Designing a minibinder against an SH3 domain-containing protein

The target is an SH3 domain-containing protein from Herbihabitans rhizosphaerae, possibly just one domain of it: MSAATQTREVPGVHEVAAVPRGATACYKVTTASLRIREAPNNNAKIVGFLKQGQIVRASTTVTVGFRELGPHRWSGSKFLAAVNAHC

The starting design is a minibinder of 64 residues: SYEEYFERMSELLRSLRKKTSNESLLRRFRRKFSEIRRLAEAGDPAWQKKFDSLYDEVADLVNQ

This is the structural model for those sequences.
């Protein structure tokens, strides 16, 4: 049996977008417009944006200055401040 | 949709305008943005790479 049992949640409590594998926490965006990139580097395609004050779920691991928001969704960690909020 | 991308660029350029008096630079950026918009509206996929490059350049100046 695979170790994927943690992937099932009650409908309505799933995020709209997929989440990162591994440990996550809630982060508040601290810059006016934070880029979402397809890969954890500054040359990767911009695939979206986050607004200042937006609270998002992201990996607790920082990968070369980025936190993973989900598959192919990465943002710079310096503009993501951990918060004790629901997301 | 490219609409959110263009809203973000417009906001970023407004932020730059508050930080600089370099009108020729702002004019060049607005011209590049207009070209990118035309490409996107025409369905030309080249708009995205041009957008990313311009956005990064403007953002670097705003965040100095």
């Amino acid at each position: 049996m695979s170790a994927a049992t943690q992937t099932r949640e009650v409908p309505g409590v799933h995020e709209v977008a997929a989440v990162p594998r591994g440990a996550t926490a809630c982060y508040k965006v601290t810059t006016a417009s934070l880029r979402i990139r397809e890969a954890p580097n500054n040359n990767a395609k911009i695939v979206g944006f986050l607004k200042q004050g937006q609270i998002v779920r992201a990996s607790t691991t920082v990968t070369v200055g980025f936190r993973e928001l989900g598959p192919h969704r990465w943002s710079g960690s310096k503009f993501l401040a951990a918060v004790n909020a629901h997301c | 949709s490219y609409e959110e991308y263009f809203e973000r660029m417009s906001e970023l350029l407004r932020s730059l305008r508050k930080k600089t008096s370099n009108e020729s630079l702002l004019r060049r950026f607005r011209r590049k943005f207009s070209e990118i918009r035309r490409l996107a509206e025409a369905g030309d996929p080249a708009w995205q790479k041009k957008f990313d490059s311009l956005y990064d350049e403007v953002a670097d100046l705003v965040n100095q």

The site includes target strand residues R35, R37 and F49, and loop residues T31, A32, S33, K45, I46, K51 and F79, a mix of positive, hydrophobic and small polar side chains. The binder faces it with helices 1 and 3. All structures and outcomes here are model predictions, and none comes from an experiment. Each round makes substitutions in the baseline, the best design so far.

1. What happens with R to E at position 8, S to E at 53 and V to I at 58? In helix 1, R8 rests against target F49, near the like charge of K51; the other two make no lasting target contact. Result: predicted binding is weaker. E8 keeps the F49 contact, hydrogen-bonds to target S33 and, like binder E11, forms a salt bridge with K51, while binder Y5 stops packing against I46. The new charge pairs apparently do not offset the costs of this combination.

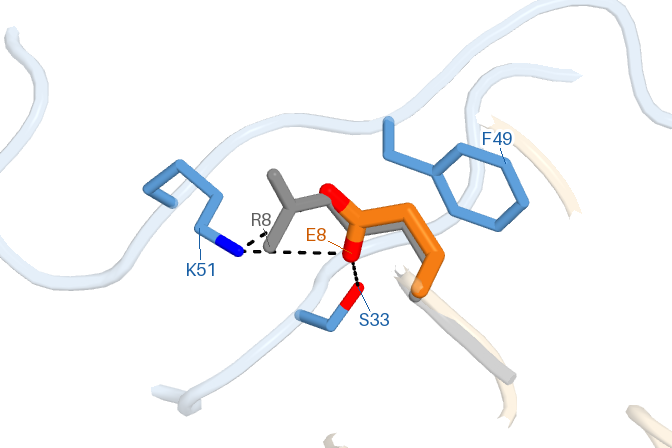
R to E at position 8, with the old side chain gray, the new one orange and target S33, F49 and K51 blue. Dashes in these pictures mark polar contacts in a single prediction; only those that persist from model to model count as bonds in the text.

2. How does Q to E at position 48 fare? This helix 3 glutamine lies against target K45 and hydrogen-bonds to the I46 backbone. Result: the modelled interface deteriorates. E48 forms a salt bridge with K45, but the backbone bond disappears and the binder shifts. Glutamate lacks glutamine's hydrogen-bond donor, which may explain the loss.

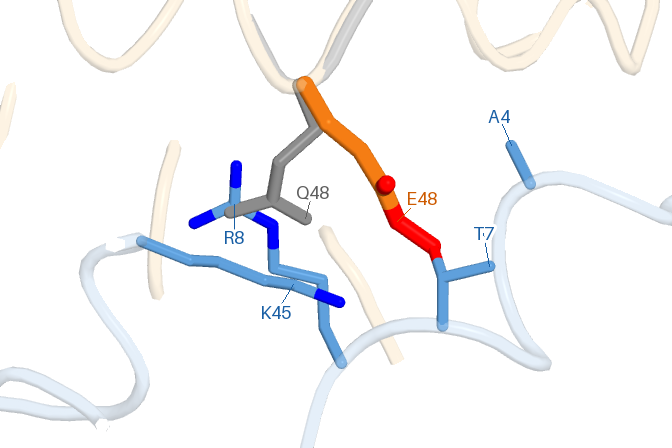
Q to E at position 48 near target K45, with the old binder laid onto the new pose.

3. What follows from A to H at position 59, where the helix 3 alanine only grazes target R35? Result: predicted affinity falls sharply. H59 hydrogen-bonds to R35 and lies against it and F79, while binder Y55 switches its hydrogen bond to the backbone of target S33. In this arrangement, the added ring may disturb its neighbors' fit.

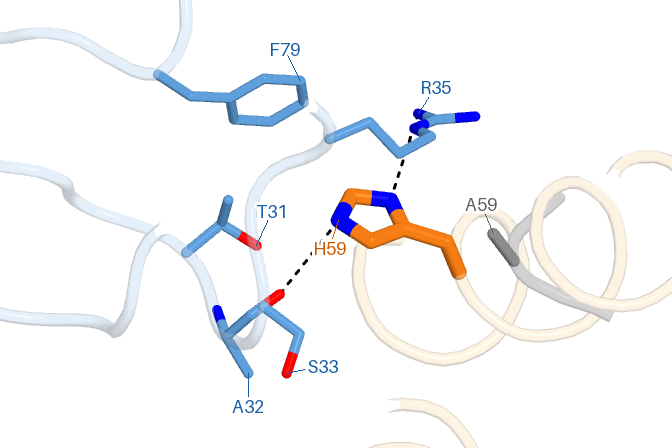
A to H at position 59, with target T31, A32, S33, R35 and F79.

4. What about E to Y at position 4, R to Y at 8 and D to E at 52? E4 brushes target F49, R8 lies against F49 and K51, and D52 in helix 3 contacts I46 and bonds to its backbone. Result: predicted binding is much weaker. The binder can no longer be placed reliably, and no single substitution can be blamed.

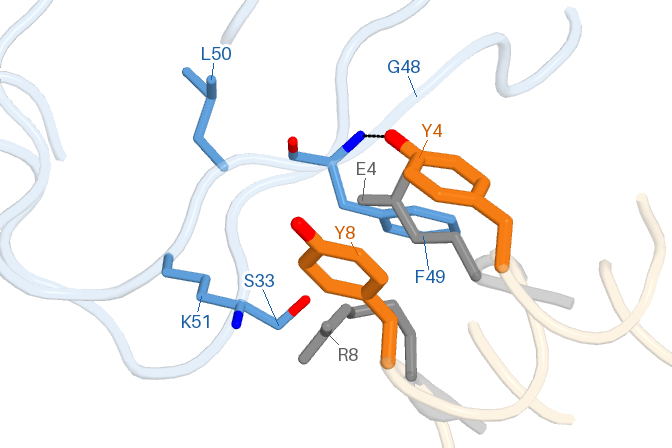
R to Y at position 8 and E to Y at 4, with target S33, F49 and K51.

5. What comes of R to A at position 8, I to V at 36 and Y to H at 55? R8 touches target F49 and K51, and I36 in helix 2 has no steady partner. Y55 in helix 3 bonds to target S33 and rests against R35, I46 and F49. Result: the modelled interface improves, and this becomes the baseline. The binder shifts, with A8 against F49 and H55 hydrogen-bonding to S33 and R35. Binder L12 now meets S33, F51 meets I46 and D52 gains a backbone hydrogen bond with R35, while Q48 loses its contacts and D52 its bond to I46. Smaller side chains at 8 and 55 may let the helices settle differently, though the credit cannot be divided.

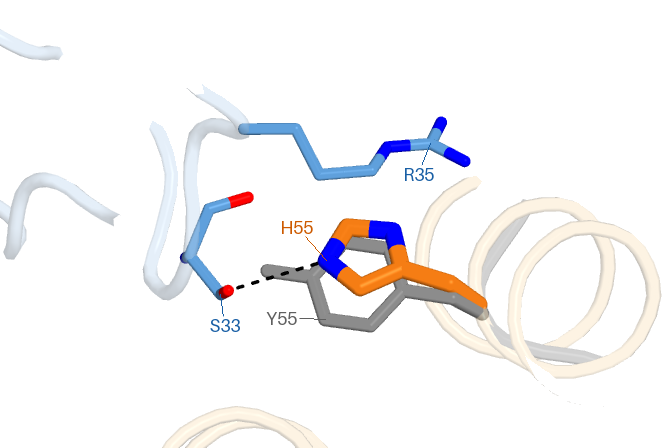
Y to H at position 55 beside target S33 and R35, with the old binder laid onto the new pose.

6. What does S to G at position 15 do, given that this helix 1 serine only skims target A32? Result: predicted binding is greatly reduced. G15 has no stable target contact, a change too small to explain the drop. Glycine's flexibility may destabilize the helix.

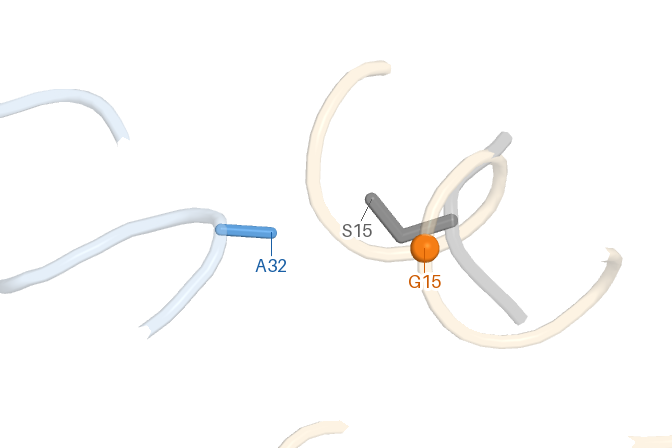
S to G at position 15, beside target A32.

7. How does the design respond to E to Q at position 11, L to A at 12 and H to N at 55? E11 grazes target A32, L12 sits against S33, and H55 bonds to S33 and R35. Result: the variant is far inferior by the score. Its placement is uncertain. Shortening both side chains that meet S33 is a plausible cause, but neither is tested alone.

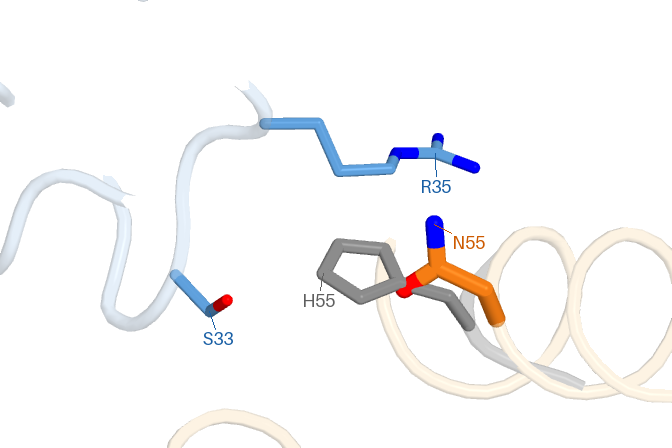
H to N at position 55 near target S33 and R35, with the variant laid onto the baseline pose.

8. What if A to R at position 8 restores the original residue, replacing the alanine against target F49? Result: predicted affinity falls steeply. The model finds no dependable binding position. The arrangement adopted in round 5 probably leaves little room for a long side chain, particularly a positive one near target K51.

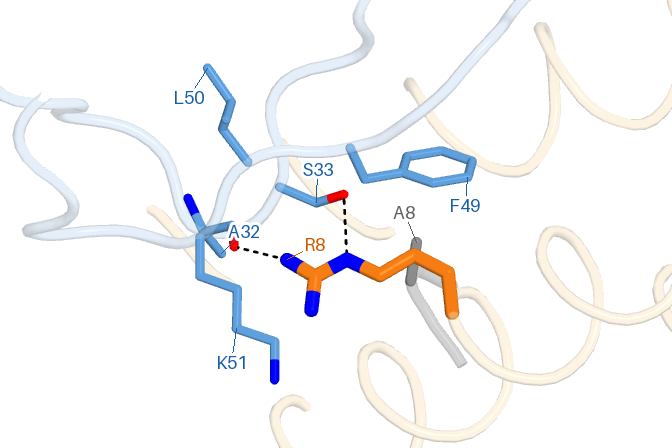
A to R at position 8, with target S33, F49 and K51.

9. What is the effect of E to R at position 7, A to E at 8 and S to E at 15? E7 lightly touches target K51, A8 rests on F49, and S15 skims A32. Result: the modelled interface deteriorates badly. As in round 1, E8 contacts S33 and F49, and both E8 and E11 pair with target K51. However, binder E4 comes off F49, D52 loses a salt bridge with R35, and R7 and E15 find no steady partners. Size may matter more than charge at position 8, though the other substitutions could contribute.

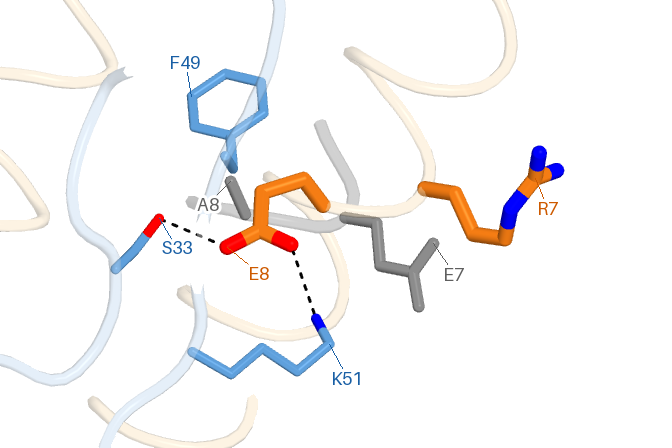
A to E at position 8 and E to R at 7, with target S33, F49 and K51.

10. Where do E to S at position 4, S to K at 15 and D to Q at 52 lead? E4 lies against target F49, S15 brushes A32, and D52 forms salt bridges with R35 and R37. Result: predicted binding is far weaker. No reliable complex emerges. Removing acids while adding a lysine probably suits this positively charged site poorly.

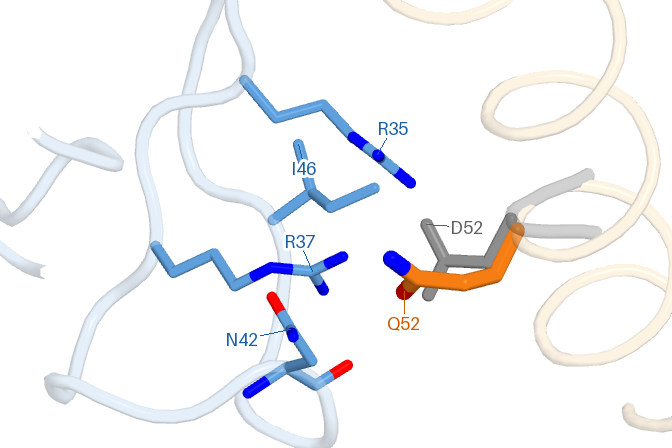
D to Q at position 52 near target R35, R37 and I46, with the variant laid onto the baseline pose.

11. What happens with D to G at position 56, whose aspartate in helix 3 forms a salt bridge with target R35? Result: predicted affinity rises, and G56 joins the baseline. Glycine hardly reaches R35, but binder D52 gains packing against target I46. Since D52 already pairs with R35, the neighboring acid may be dispensable, and removing it may allow a closer fit.

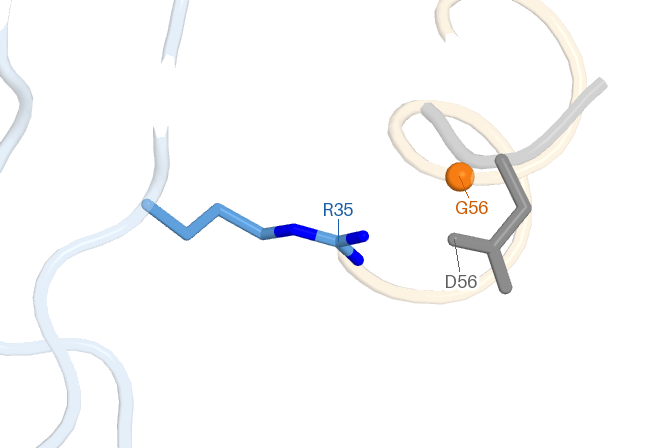
D to G at position 56, beside target R35.

12. How do E to I at position 4, E to A at 11 and H to Y at 55 fare? E4 contacts target F49, E11 grazes A32, and H55 hydrogen-bonds to S33 and R35. Result: predicted binding is greatly reduced. The model cannot settle on a placement. The original tyrosine may no longer fit the shifted interface, although this round does not isolate it.

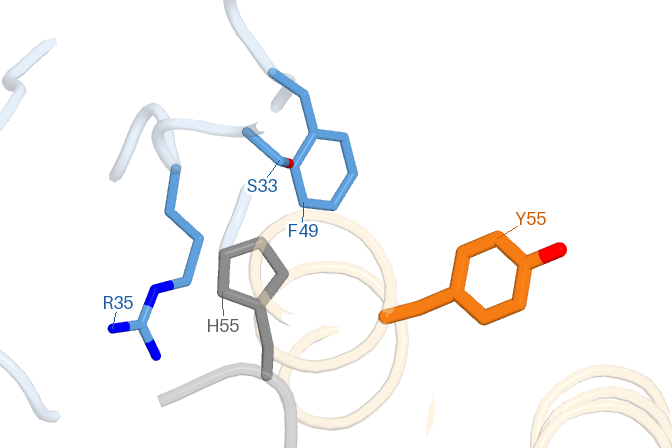
H to Y at position 55 near target S33, R35 and F49, with the variant laid onto the baseline pose.

13. What about A to K at position 8, where alanine's methyl group meets target F49? Result: the variant is far inferior by the score. As with arginine in round 8, the binder's position becomes uncertain, again suggesting crowding and perhaps repulsion from target K51.

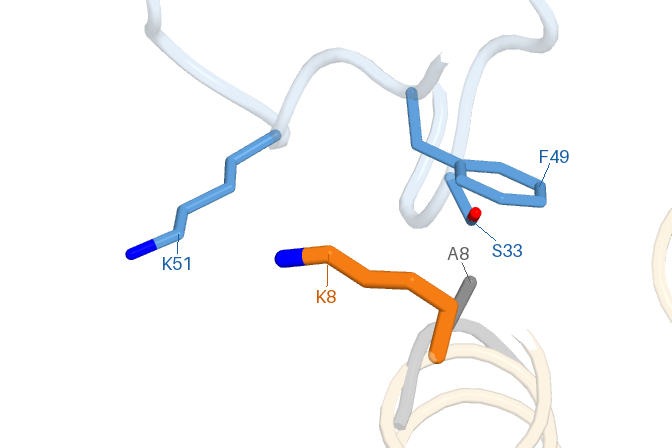
A to K at position 8, with target S33, F49 and K51.

14. What does D to E at position 52 do alone? D52 pairs with target R35 and R37, makes a backbone hydrogen bond with R35 and touches I46. Result: predicted affinity falls sharply. E52 keeps the backbone bond and I46 contact but loses the salt bridges. Binder H55 gains contact with F49, while E4 leaves F49, and Y5 and F51 stop packing against I46. The charge is the same, so the extra length is the likely problem.

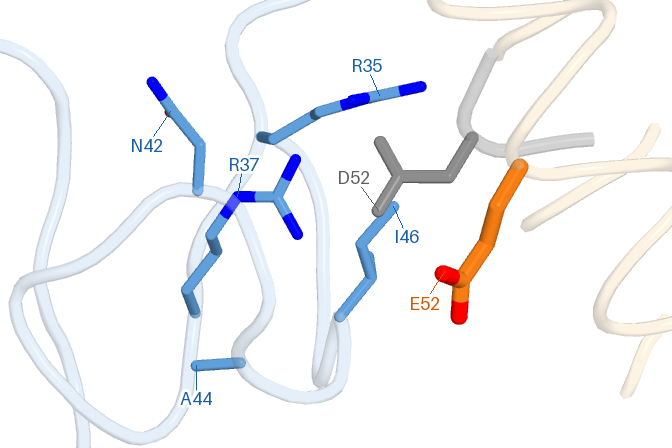
D to E at position 52, with target R35, R37 and I46.

15. What follows from Y to M at position 5, L to R at 12 and D to A at 52? Y5 bonds to the target's I46 backbone and covers I46 and F49, L12 meets S33, and D52 engages R35, R37 and I46. Result: predicted binding is much weaker. There is no trustworthy placement, perhaps because aromatic packing and charge pairing are removed together.

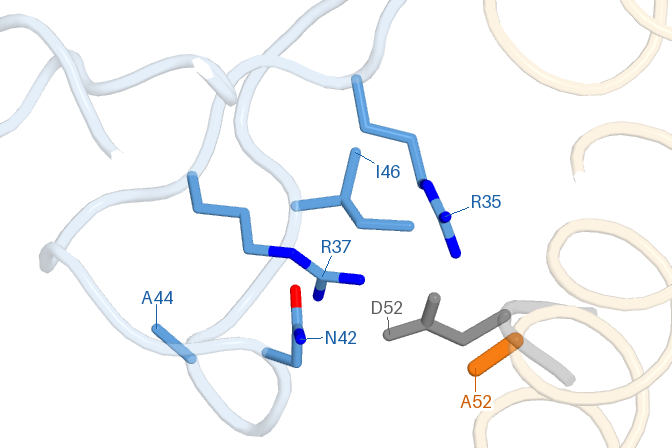
D to A at position 52 near target R35, R37 and I46, with the variant laid onto the baseline pose.

16. How does A to H at position 59 fare on the present baseline, where A59 has no lasting target contact? Result: predicted binding is stronger, and H59 is carried forward. It hydrogen-bonds to target T31 and the A32 backbone, and nestles against T31 and F79. Binder A8 and H55 gain backbone hydrogen bonds with S33, and E11 pairs with K51, while D52 and H55 give up their bonds to R35. In round 3 this histidine engaged R35; the intervening substitutions probably position it to reach the T31 loop instead.

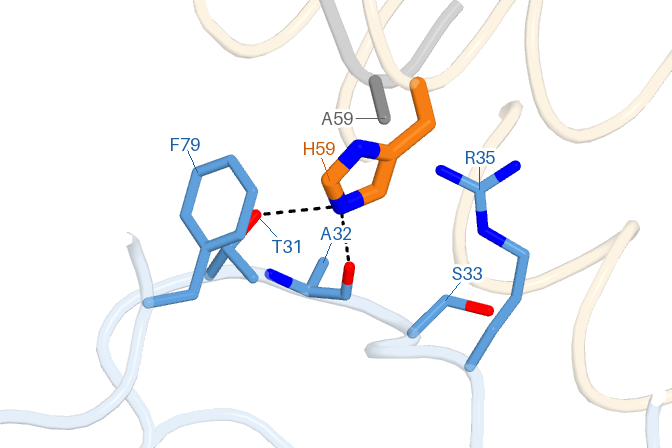
A to H at position 59, with target T31, A32, S33, R35 and F79.

17. What comes of D to N at position 52, where aspartate now pairs with target R37 and rests against I46? Result: the modelled interface deteriorates markedly. N52 keeps the I46 contact but loses the salt bridge, and binder F51 leaves I46, although E7 gains a pairing with K51. Asparagine is about the same size, so the missing charge is the likely cause.

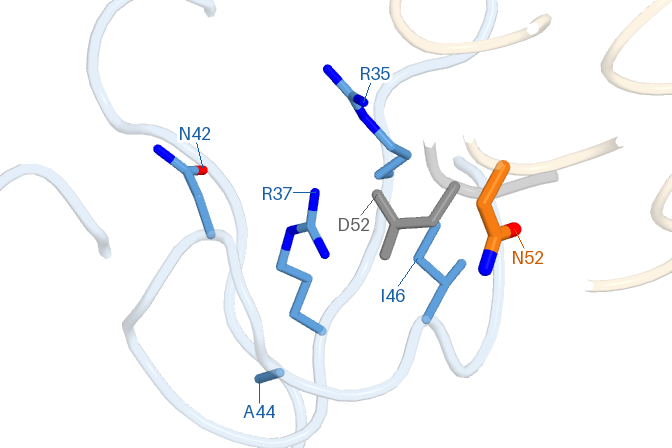
D to N at position 52, with target R35, R37 and I46.

18. What is the effect of E to P at position 4, S to E at 10 and E to A at 11? E4 lies against target F49, S10 has no steady partner, and E11 pairs with K51. Result: predicted binding is essentially unchanged, and the baseline stays. P4 only brushes F49, A11 grazes A32, and E10 makes no lasting contact. Binder D52 and H55 regain bonds to R35, H55 leaves F49, and the bonds around S33 rearrange. The K51 salt bridge seems dispensable, or its loss is compensated.

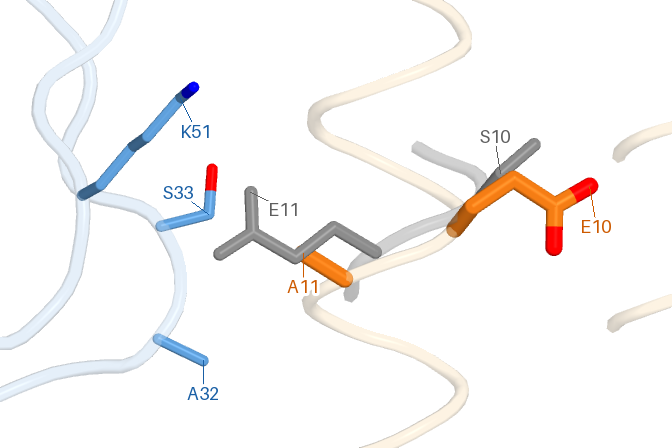
E to A at position 11 and S to E at 10, with target A32, S33 and K51.

The best design overall comes from round 16: SYEEYFEAMSELLRSLRKKTSNESLLRRFRRKFSEVRRLAEAGDPAWQKKFDSLHGEVHDLVNQ

It carries R to A at position 8, I to V at 36, Y to H at 55, D to G at 56 and A to H at 59. It is far superior to the start by the score, and its interface is predicted with confidence.

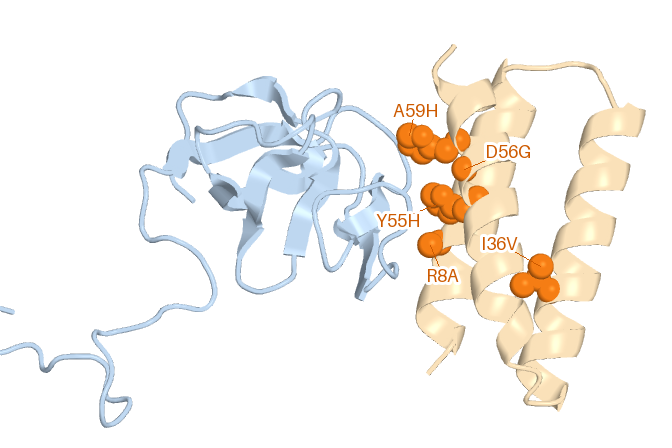
The final complex, with the target pale blue, the binder pale orange and side chains that differ from the start as orange spheres.

The predictions favor a binder that covers target I46 and F49 with the aromatic rings of Y5 and F51, beside a small alanine at position 8. They favor aspartate at 52, where both length and charge appear to matter for pairing with target R37. Histidine at 55 bonds to target S33, with L12 packed alongside. Once the other retained substitutions are present, histidine at 59 joins binder N63 in extending the interface to target T31 and F79.

The predictions disfavor long side chains at position 8, glutamate or asparagine at 52, and glycine at 15, although glycine is preferred to aspartate at 56. Extra salt bridges to target K45 or K51 bring no dependable gain in predicted binding. On this positive surface, close fit and a well-placed acid appear to count for more than added negative charge.